User: The target is an antirestriction protein from Bacillota.

Target sequence: MMNIYLTNLGKYNEGQLIGEWVELPVSNEELQKVFERIGINEEYEEYFITDYECDFYEVGEYENIDTLNDIAERIEELDEEESKIVKALMSECGYALNEAIDKVNSGDYRIYSDCDSMTDIAYQVVEECGYLNNVPDTVARYFDYEAFGRDLGIEGTFIFLDDGSCLEVIR

Starting nanobody, numbered sequentially along the chain: QVQLQESGGGLVQAGGSLRLSCKASGITVSDYLMTWYRQAPGKERELVALIIRSGSANTVDSVKGRFTISRDNVQNTVYLEMNNLKPEDTAVYYCNAIHLSLELDYWGQGTQVTVSS

The two are predicted to dock like this:
């Protein structure tokens, strides 16, 4: 969800703070109604954004509303799990919002439940991929999961989340 | 309990300078739209300057180039630096904190600024 506080710049320069909260995405028709209510017209043509609410994006004072609408639409399409992944990609990997959403939409990631270390990841990968299925127990019990997990972490990108899961960025 | 305490007002000669301070308690100034208003005798209260949460500062046309608003997040204080003061600037100056989404609006008690000719 993205909300912005649109403010009449000309009225502000004359000493009046006149503005309105707008939920994004907003239709052009509804935006024009907001402009009329806050006094945007031929005499007072300019506006700016003096506050916002958004978990994913820092809204600039003079940002383009059409661009913000596009961003808000993409955010609105995220479910709860996708939202967590997008936030993790941005905070831990430095992805821009659109890059993080693109990564989620392409499915180029993986979630490992109940993992506190790369050794835990190693156990899950070995089990899921069946790497030891054809290995006798007398040999398999000496498998070095810690070393394997360390190699996985060197070759890949793994982010341990606050909920006890791990996000693997695939690429 | 939210309190906004203005200080720094007083009597000054035209062309002089003053710095007003607004010390906040009970709120964090960086979470609010912080403003200065003034009210001259017999006039309505008018906006003078604002600083938005991101730190962008703006002043109204009548004081542009003479007044500057700033914020010190460590001291939790907002300032209004007033230069080249004119008799027309004589007013009670109020600090105001606005949380637009929660519709909270806090005012200080005001500090008198008097500019003699």
């Amino acid at each position: 969800m993205m909300n912005i506080y649109l403010t009449n710049l000309g009225k502000y320069n004359e000493g009046q703070l006149i503005g309105e909260w707008v939920e994004l995405p907003v239709s052009n028709e509804e935006l024009q109604k907001v402009f009329e209510r806050i006094g945007i017209n031929e005499e007072y043509e300019e506006y700016f954004i003096t506050d916002y609410e958004c978990d994913f994006y820092e809204v600039g004072e003079y940002e383009n509303i059409d661009t913000l609408n596009d961003i808000a639409e993409r955010i609105e399409e995220l479910d709860e799990e996708e939202s967590k992944i997008v936030k993790a990609l941005m905070s831990e990997c430095g992805y821009a919002l659109n890059e993080a959403i693109d990564k989620v939409n392409s499915g180029d990631y993986r979630i490992y439940s109940d993992c506190d270390s790369m050794t835990d990841i190693a156990y899950q990968v070995v089990e899921e991929c069946g790497y030891l299925n054809n290995v006798p127990d007398t040999v398999a019990r000496y498998f070095d999961y810690e070393a394997f997990g360390r190699d996985l972490g060197i070759e890949g990108t793994f982010i341990f989340l606050d909920d006890g899961s791990c996000l693997e960025v695939i690429r | 309990q939210v309190q906004l305490q203005e200080s720094g007002g007083g009597l000054v000669q035209a062309g002089g300078s003053l710095r007003l301070s607004c010390k906040a308690s009970g709120i964090t100034v960086s979470d609010y739209l912080m403003t200065w208003y003034r009210q001259a005798p017999g006039k309505e209260r008018e906006l003078v300057a604002l600083i938005i949460r991101s730190g962008s500062a703006n002043t109204v046309d009548s004081v542009k180039g003479r007044f500057t608003i700033s914020r010190d997040n460590v001291q939790n204080t907002v300032y209004l630096e007033m230069n080249n003061l004119k008799p027309e600037d004589t007013a009670v100056y109020y600090c105001n904190a606005i949380h637009l989404s929660l519709e909270l609006d806090y005012w200080g008690q005001g500090t008198q600024v008097t500019v003699s000719s």

Expert: Every structure and outcome here is a computer prediction, untested by experiment.

User: The first round makes I52N in the nanobody's CDR2. What happens?

Expert: Predicted binding is stronger. I52 rests against the target's T50 and E61, whereas N52 hydrogen-bonds to the backbone of that T50. A small amide probably suits this exposed strand backbone better than a hydrocarbon does. The binder's T59 also gains a backbone hydrogen bond to target Y12. This becomes the working design.

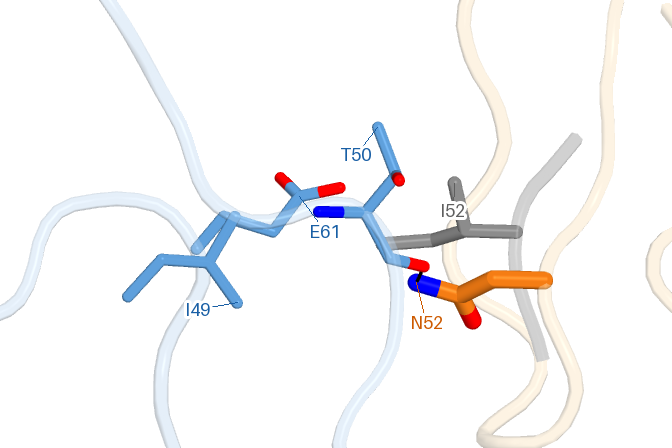
I52N near target I49, T50 and E61, with the old side chain gray, the new one orange and target residues blue. Here and below, any dashes link polar atoms that lie close in one sampled model; only those that persist from model to model count as bonds in the text.

User: What about R53K/S56D, both in CDR2?

Expert: The pair is expected to hurt and is dropped. Like the arginine, K53 forms a salt bridge with target D51 and a hydrogen bond to the backbone of target Y52. D56, however, replaces serine's hydrogen bond to target E61 with a negative charge beside that glutamate. Repulsion is plausible, though either mutation could be responsible.

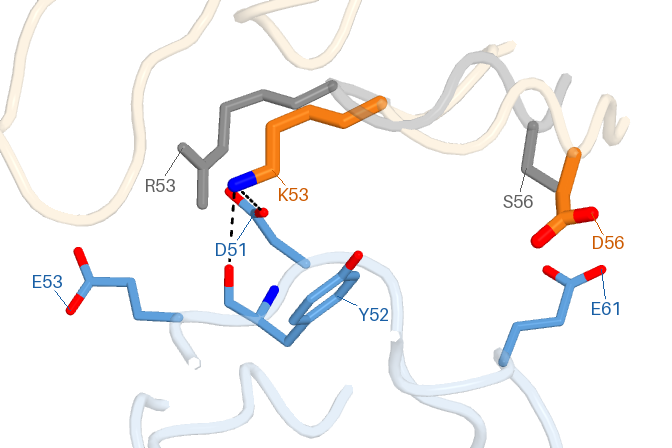
R53K/S56D with target D51, Y52, E53 and E61.

User: And L100E/S101I in CDR3?

Expert: Predicted binding is much weaker, and the nanobody has no reliable placement on the target. In the working design, which stays, L100 lies against target Y5 and W21, and S101 hydrogen-bonds to target E53. Putting a charge against aromatic rings and removing a hydroxyl next to an acid could both be costly.

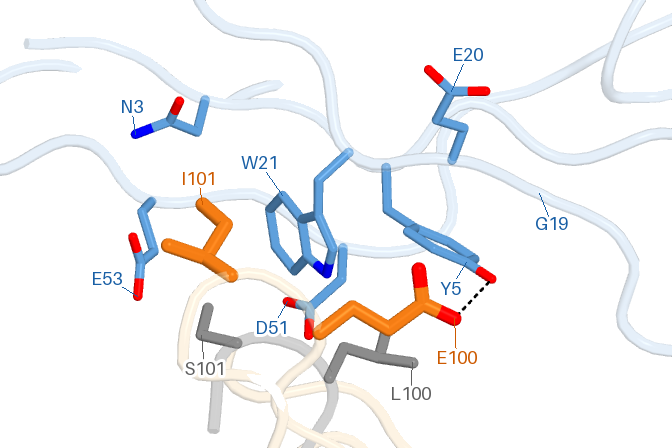
L100E/S101I with target N3, Y5, G19, E20, W21, D51 and E53.

User: How does S56A/S101N, spanning CDR2 and CDR3, fare?

Expert: It is expected to help, and both mutations join the working design. A56 gives up serine's hydrogen bond and only grazes target E61. N101 keeps the bond to target E53 and also reaches target W21, hydrogen-bonding to it and resting against it.

Elsewhere, binder R53 gains a salt bridge to target E53 and binder S54 meets target Y52, while the backbone bonds from binder T59 and L100 to target Y12 and W21 disappear. The amide's longer reach may explain the gain, but the two mutations are not separated.

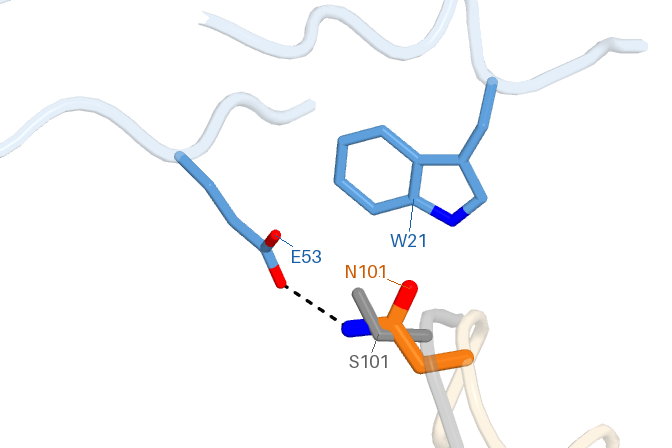
S101N with target W21 and E53.

User: Does T59M in CDR2 change anything?

Expert: Predicted binding is about the same, so T59 stays. The threonine only brushes target Y12 and N13, and methionine only brushes Y12. This side chain seems too peripheral for extra bulk to matter.

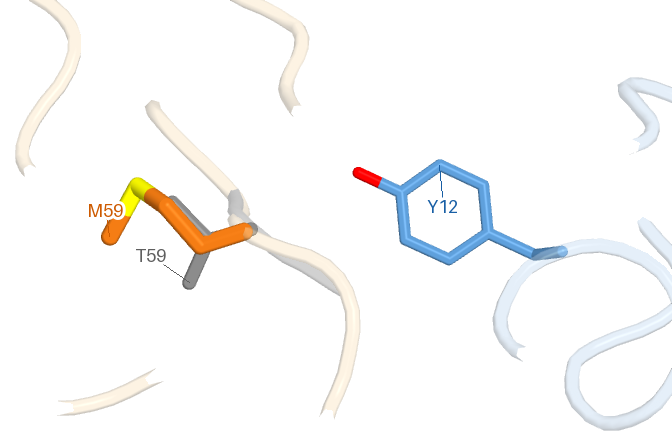
T59M beside target Y12.

User: What comes of N52Q/N101S?

Expert: This is expected to hurt badly, with no dependable binding mode emerging, and neither mutation is kept. Glutamine is one carbon longer than N52 and may overshoot the backbone of target T50. Serine may fall short of target W21, which N101 reaches. The round cannot apportion the damage.

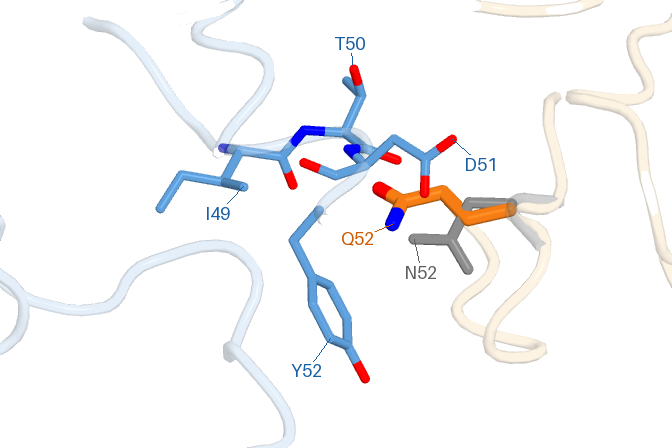
N52Q, laid onto the earlier design's pose, with target I49, T50, D51 and Y52.

User: Next is L100A/N101K in CDR3.

Expert: Predicted binding is far weaker, and the modelled arrangement is too uncertain to read contacts from. Alanine removes most of the side chain that covers target Y5 and W21. Lysine could in principle pair with target E53, but may not replace the amide's bonds to both that residue and W21. The working design stands.

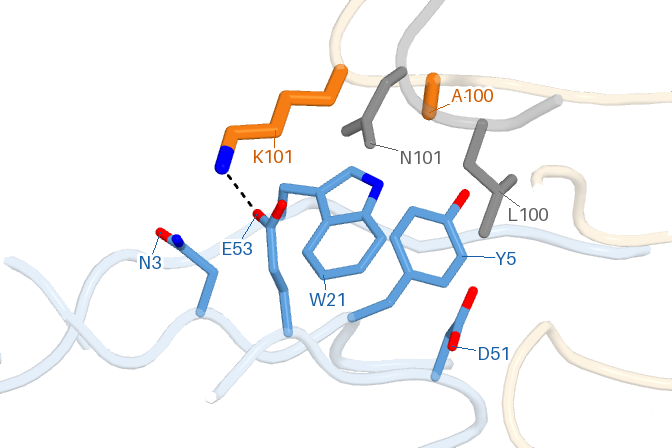
L100A/N101K with target N3, Y5, W21, D51 and E53.

User: And L100V/N101M at the same positions?

Expert: These too are expected to hurt severely, leaving no trustworthy complex, and are discarded. Valine is hydrophobic but shorter than leucine, so it may not span target Y5 and W21. Methionine cannot donate a hydrogen bond to target E53 as N101 does. Either loss could matter.

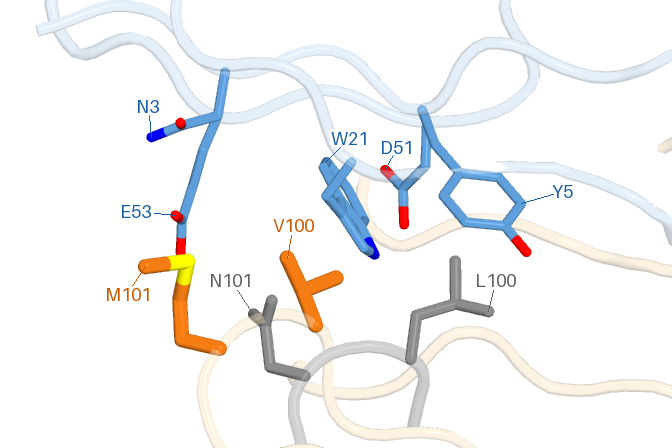
L100V/N101M with target N3, Y5, W21, D51 and E53.

User: What does L50K do in CDR2?

Expert: It makes predicted binding much weaker, and the nanobody finds no convincing position. Binder L50 nestles against target Y12 and T50. A lysine there would probably bury a charge without a partner, even though the target is acidic overall. Leucine stays.

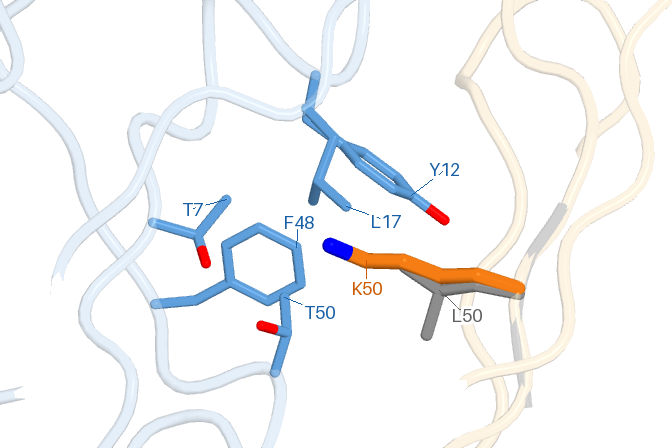
L50K, laid onto the earlier design's pose, with target T7, Y12, L17, F48 and T50.

User: How about L100M by itself?

Expert: A large drop in binding is predicted, again without a well-defined complex, so L100 remains. Methionine resembles leucine in size and hydrophobicity, but is unbranched and more flexible. Since it is the only mutation, the result suggests that target Y5 and W21 favor leucine's particular shape.

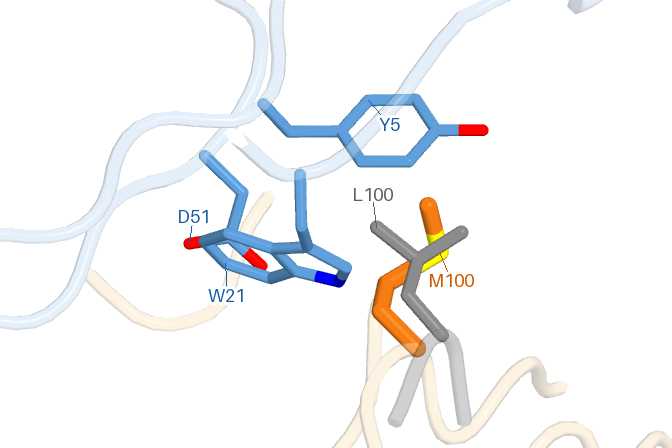
L100M with target Y5, W21 and D51.

User: What follows from N58D/N101S, in CDR2 and CDR3?

Expert: Little change in binding is expected, and the pair is not adopted. D58 preserves asparagine's hydrogen bonds and close fit with target Y12, but trades the bond to target E61 for a like charge nearby. S101 holds target E53 and lets go of W21. Binder T59 regains its backbone bond to target Y12, which may compensate.

Since N101S is tolerated here, suspicion for the N52Q/N101S result shifts toward the glutamine.

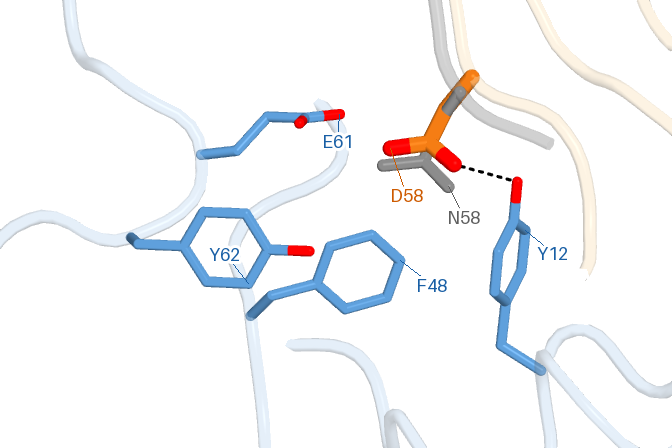
N58D with target Y12, F48, E61 and Y62.

User: What is the effect of R53T in CDR2?

Expert: Predicted binding is essentially unchanged, and R53 is retained. Arginine forms salt bridges with target D51 and E53 and a hydrogen bond to the backbone of target Y52. Threonine loses these, but sits against D51 and hydrogen-bonds to it through both side chain and backbone. Close polar contact can apparently stand in for the positive charge.

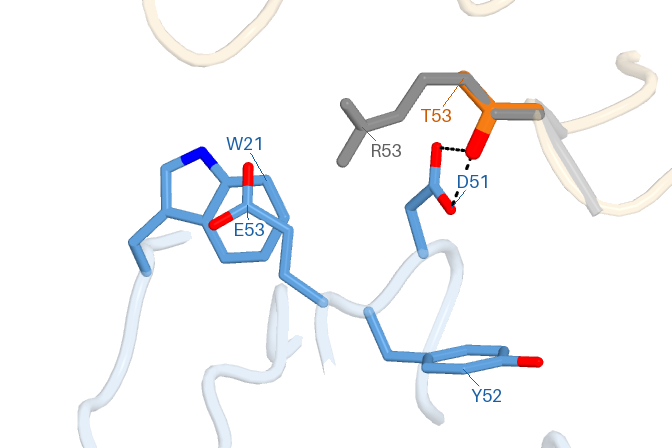
R53T with target W21, D51, Y52 and E53.

User: And H99D in CDR3?

Expert: It is expected to help, and it enters the working design. Neither histidine nor aspartate touches the target consistently, and the only gain is that binder R53 now leans against target E53. The contacts do not really explain the result, though an indirect effect on the loop carrying L100 and N101 is possible.

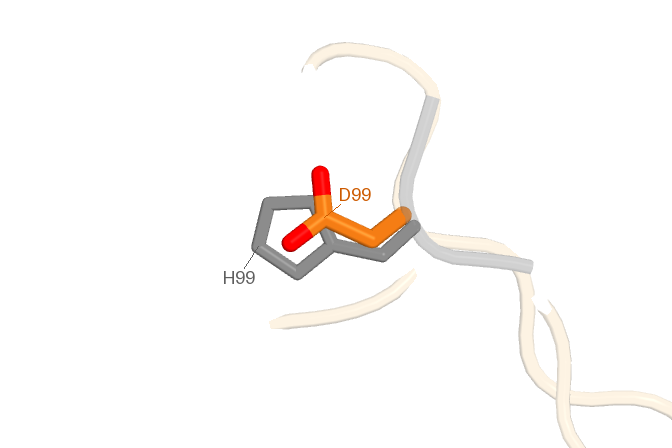
H99D, with no target residue close enough to be drawn.

User: What happens with N52I, restoring the starting residue?

Expert: Predicted binding becomes far weaker, with no reliable docking arrangement, so N52 stays. The asparagine hydrogen-bonds to the backbone of target T50 and now also touches target D51. Isoleucine's side chain cannot make that bond. The starting design does accommodate I52, so its cost appears to depend on the other mutations present.

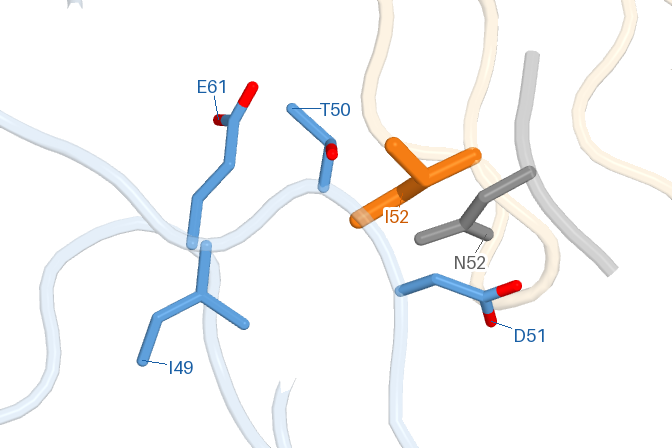
N52I with target I49, T50, D51 and E61.

User: How does L33T in CDR1 turn out?

Expert: It is expected to hurt a great deal and is set aside. L33 only skims target L17, T50 and D51, and threonine skims D51 alone. The neighbors shift, though: binder L50 moves from target T50 to L17, binder N52 settles against T50, and binder R53 loses its bond to the backbone of target Y52. L33 may therefore act as a support for CDR2.

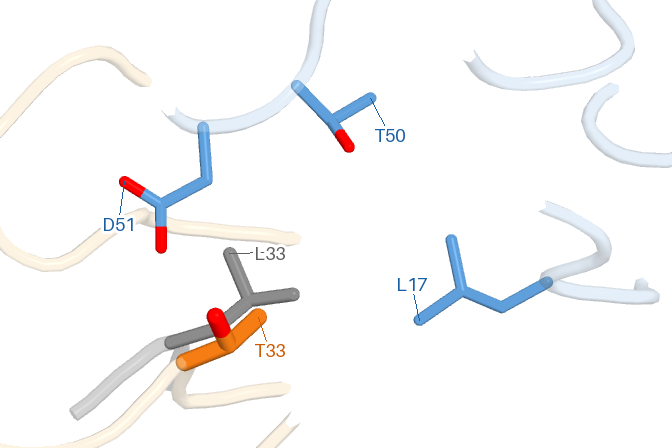
L33T with target L17, T50 and D51.

User: What about N52D in CDR2?

Expert: Much weaker binding is predicted, without a credible complex, and the working design is unchanged. Aspartate has nearly asparagine's shape, but lacks the NH2 group that could donate to the backbone of target T50. It also brings a negative charge near target D51 and E61. With the glutamine and isoleucine results, this suggests that both length and hydrogen-bond donation matter.

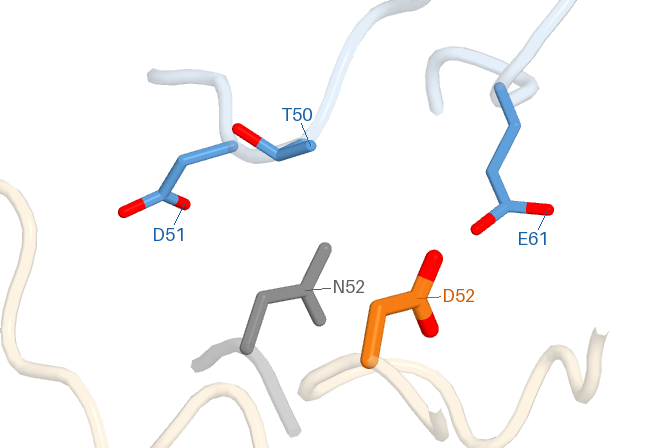
N52D with target T50, D51 and E61.

User: And N101P in CDR3?

Expert: Proline is expected to hurt substantially and is not kept. It still rests on target W21, but loses asparagine's hydrogen bonds to that residue and to target E53. Further away, binder N58 loses a hydrogen bond to target Y12, and binder L50 parts from target T50. Serine, tolerated alongside N58D, retains the E53 bond, so that loss or proline's rigid backbone is a likely cause.

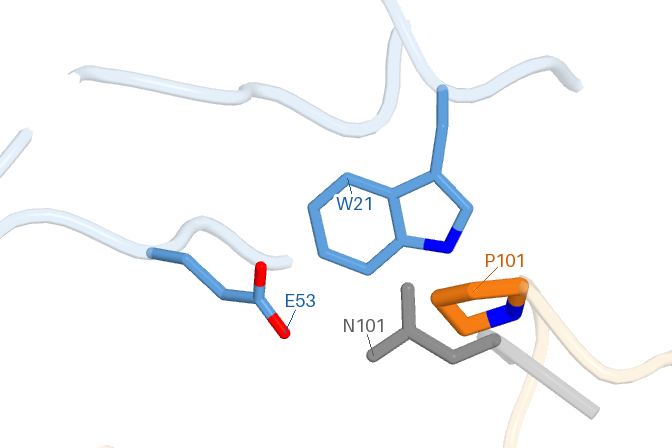
N101P with target W21 and E53.

User: What does R53K do on its own?

Expert: Predicted binding is much weaker, so arginine remains. K53 keeps the salt bridge to target E53, but merely touches target D51 and loses the bond to the backbone of target Y52. Binder N101 also stops resting against target W21. Arginine and threonine both make polar contact with D51, which may be the difference. Lysine does bridge to D51 in the weaker R53K/S56D variant, however, so the explanation is tentative.

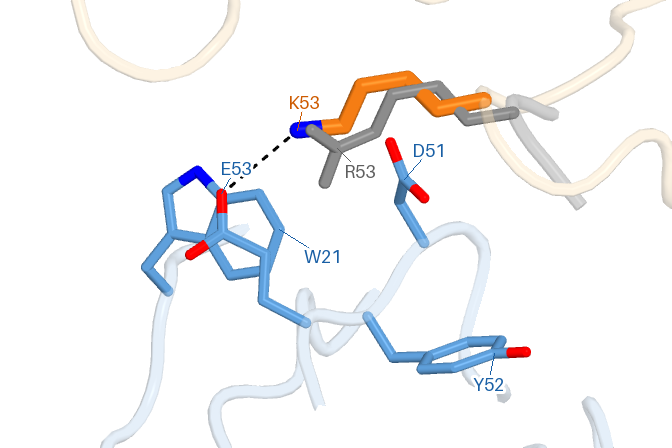
R53K with target W21, D51, Y52 and E53.

User: Which design is best overall, and what does this target want from a binder?

Expert: The best carries I52N/S56A/H99D/S101N. Its predicted binding is far stronger than the starting nanobody's, and its modelled interface is moderately confident.

Final sequence: QVQLQESGGGLVQAGGSLRLSCKASGITVSDYLMTWYRQAPGKERELVALINRSGAANTVDSVKGRFTISRDNVQNTVYLEMNNLKPEDTAVYYCNAIDLNLELDYWGQGTQVTVSS

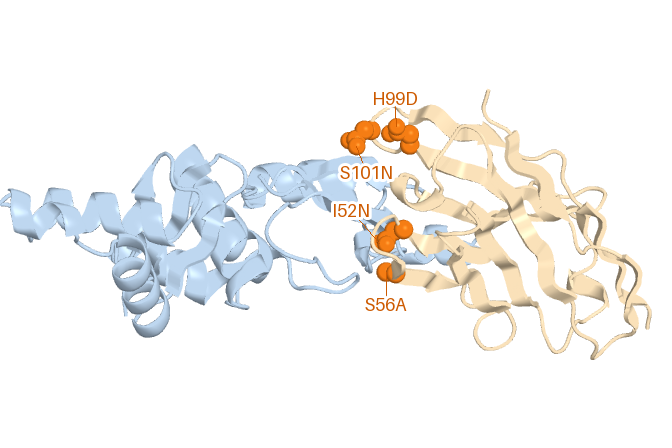
The whole final complex, with the target pale blue, the binder pale orange and side chains that differ from the start as orange spheres.

The predictions favor leucine at binder position 100, against target Y5 and W21, and at position 50, against target Y12 and T50, probably supported by binder L33. Binder N58 also holds target Y12, while framework residues L47, V60 and D61, never varied here, cover target Y12, N13 and G15.

Around the target's acidic stretch from T50 to E53, they favor well-placed hydrogen-bond donors. That means asparagine at binder position 52, arginine or threonine at 53, and asparagine at 101, where serine is tolerated in one combination. Binder D99 is favored for unclear reasons, A56 is supported only together with N101, and position 59 accepts methionine.

The changes to avoid, by these predictions, are lysine at binder position 50 or 53, threonine at 33, proline at 101, and replacing N52 or L100, even with a close chemical relative.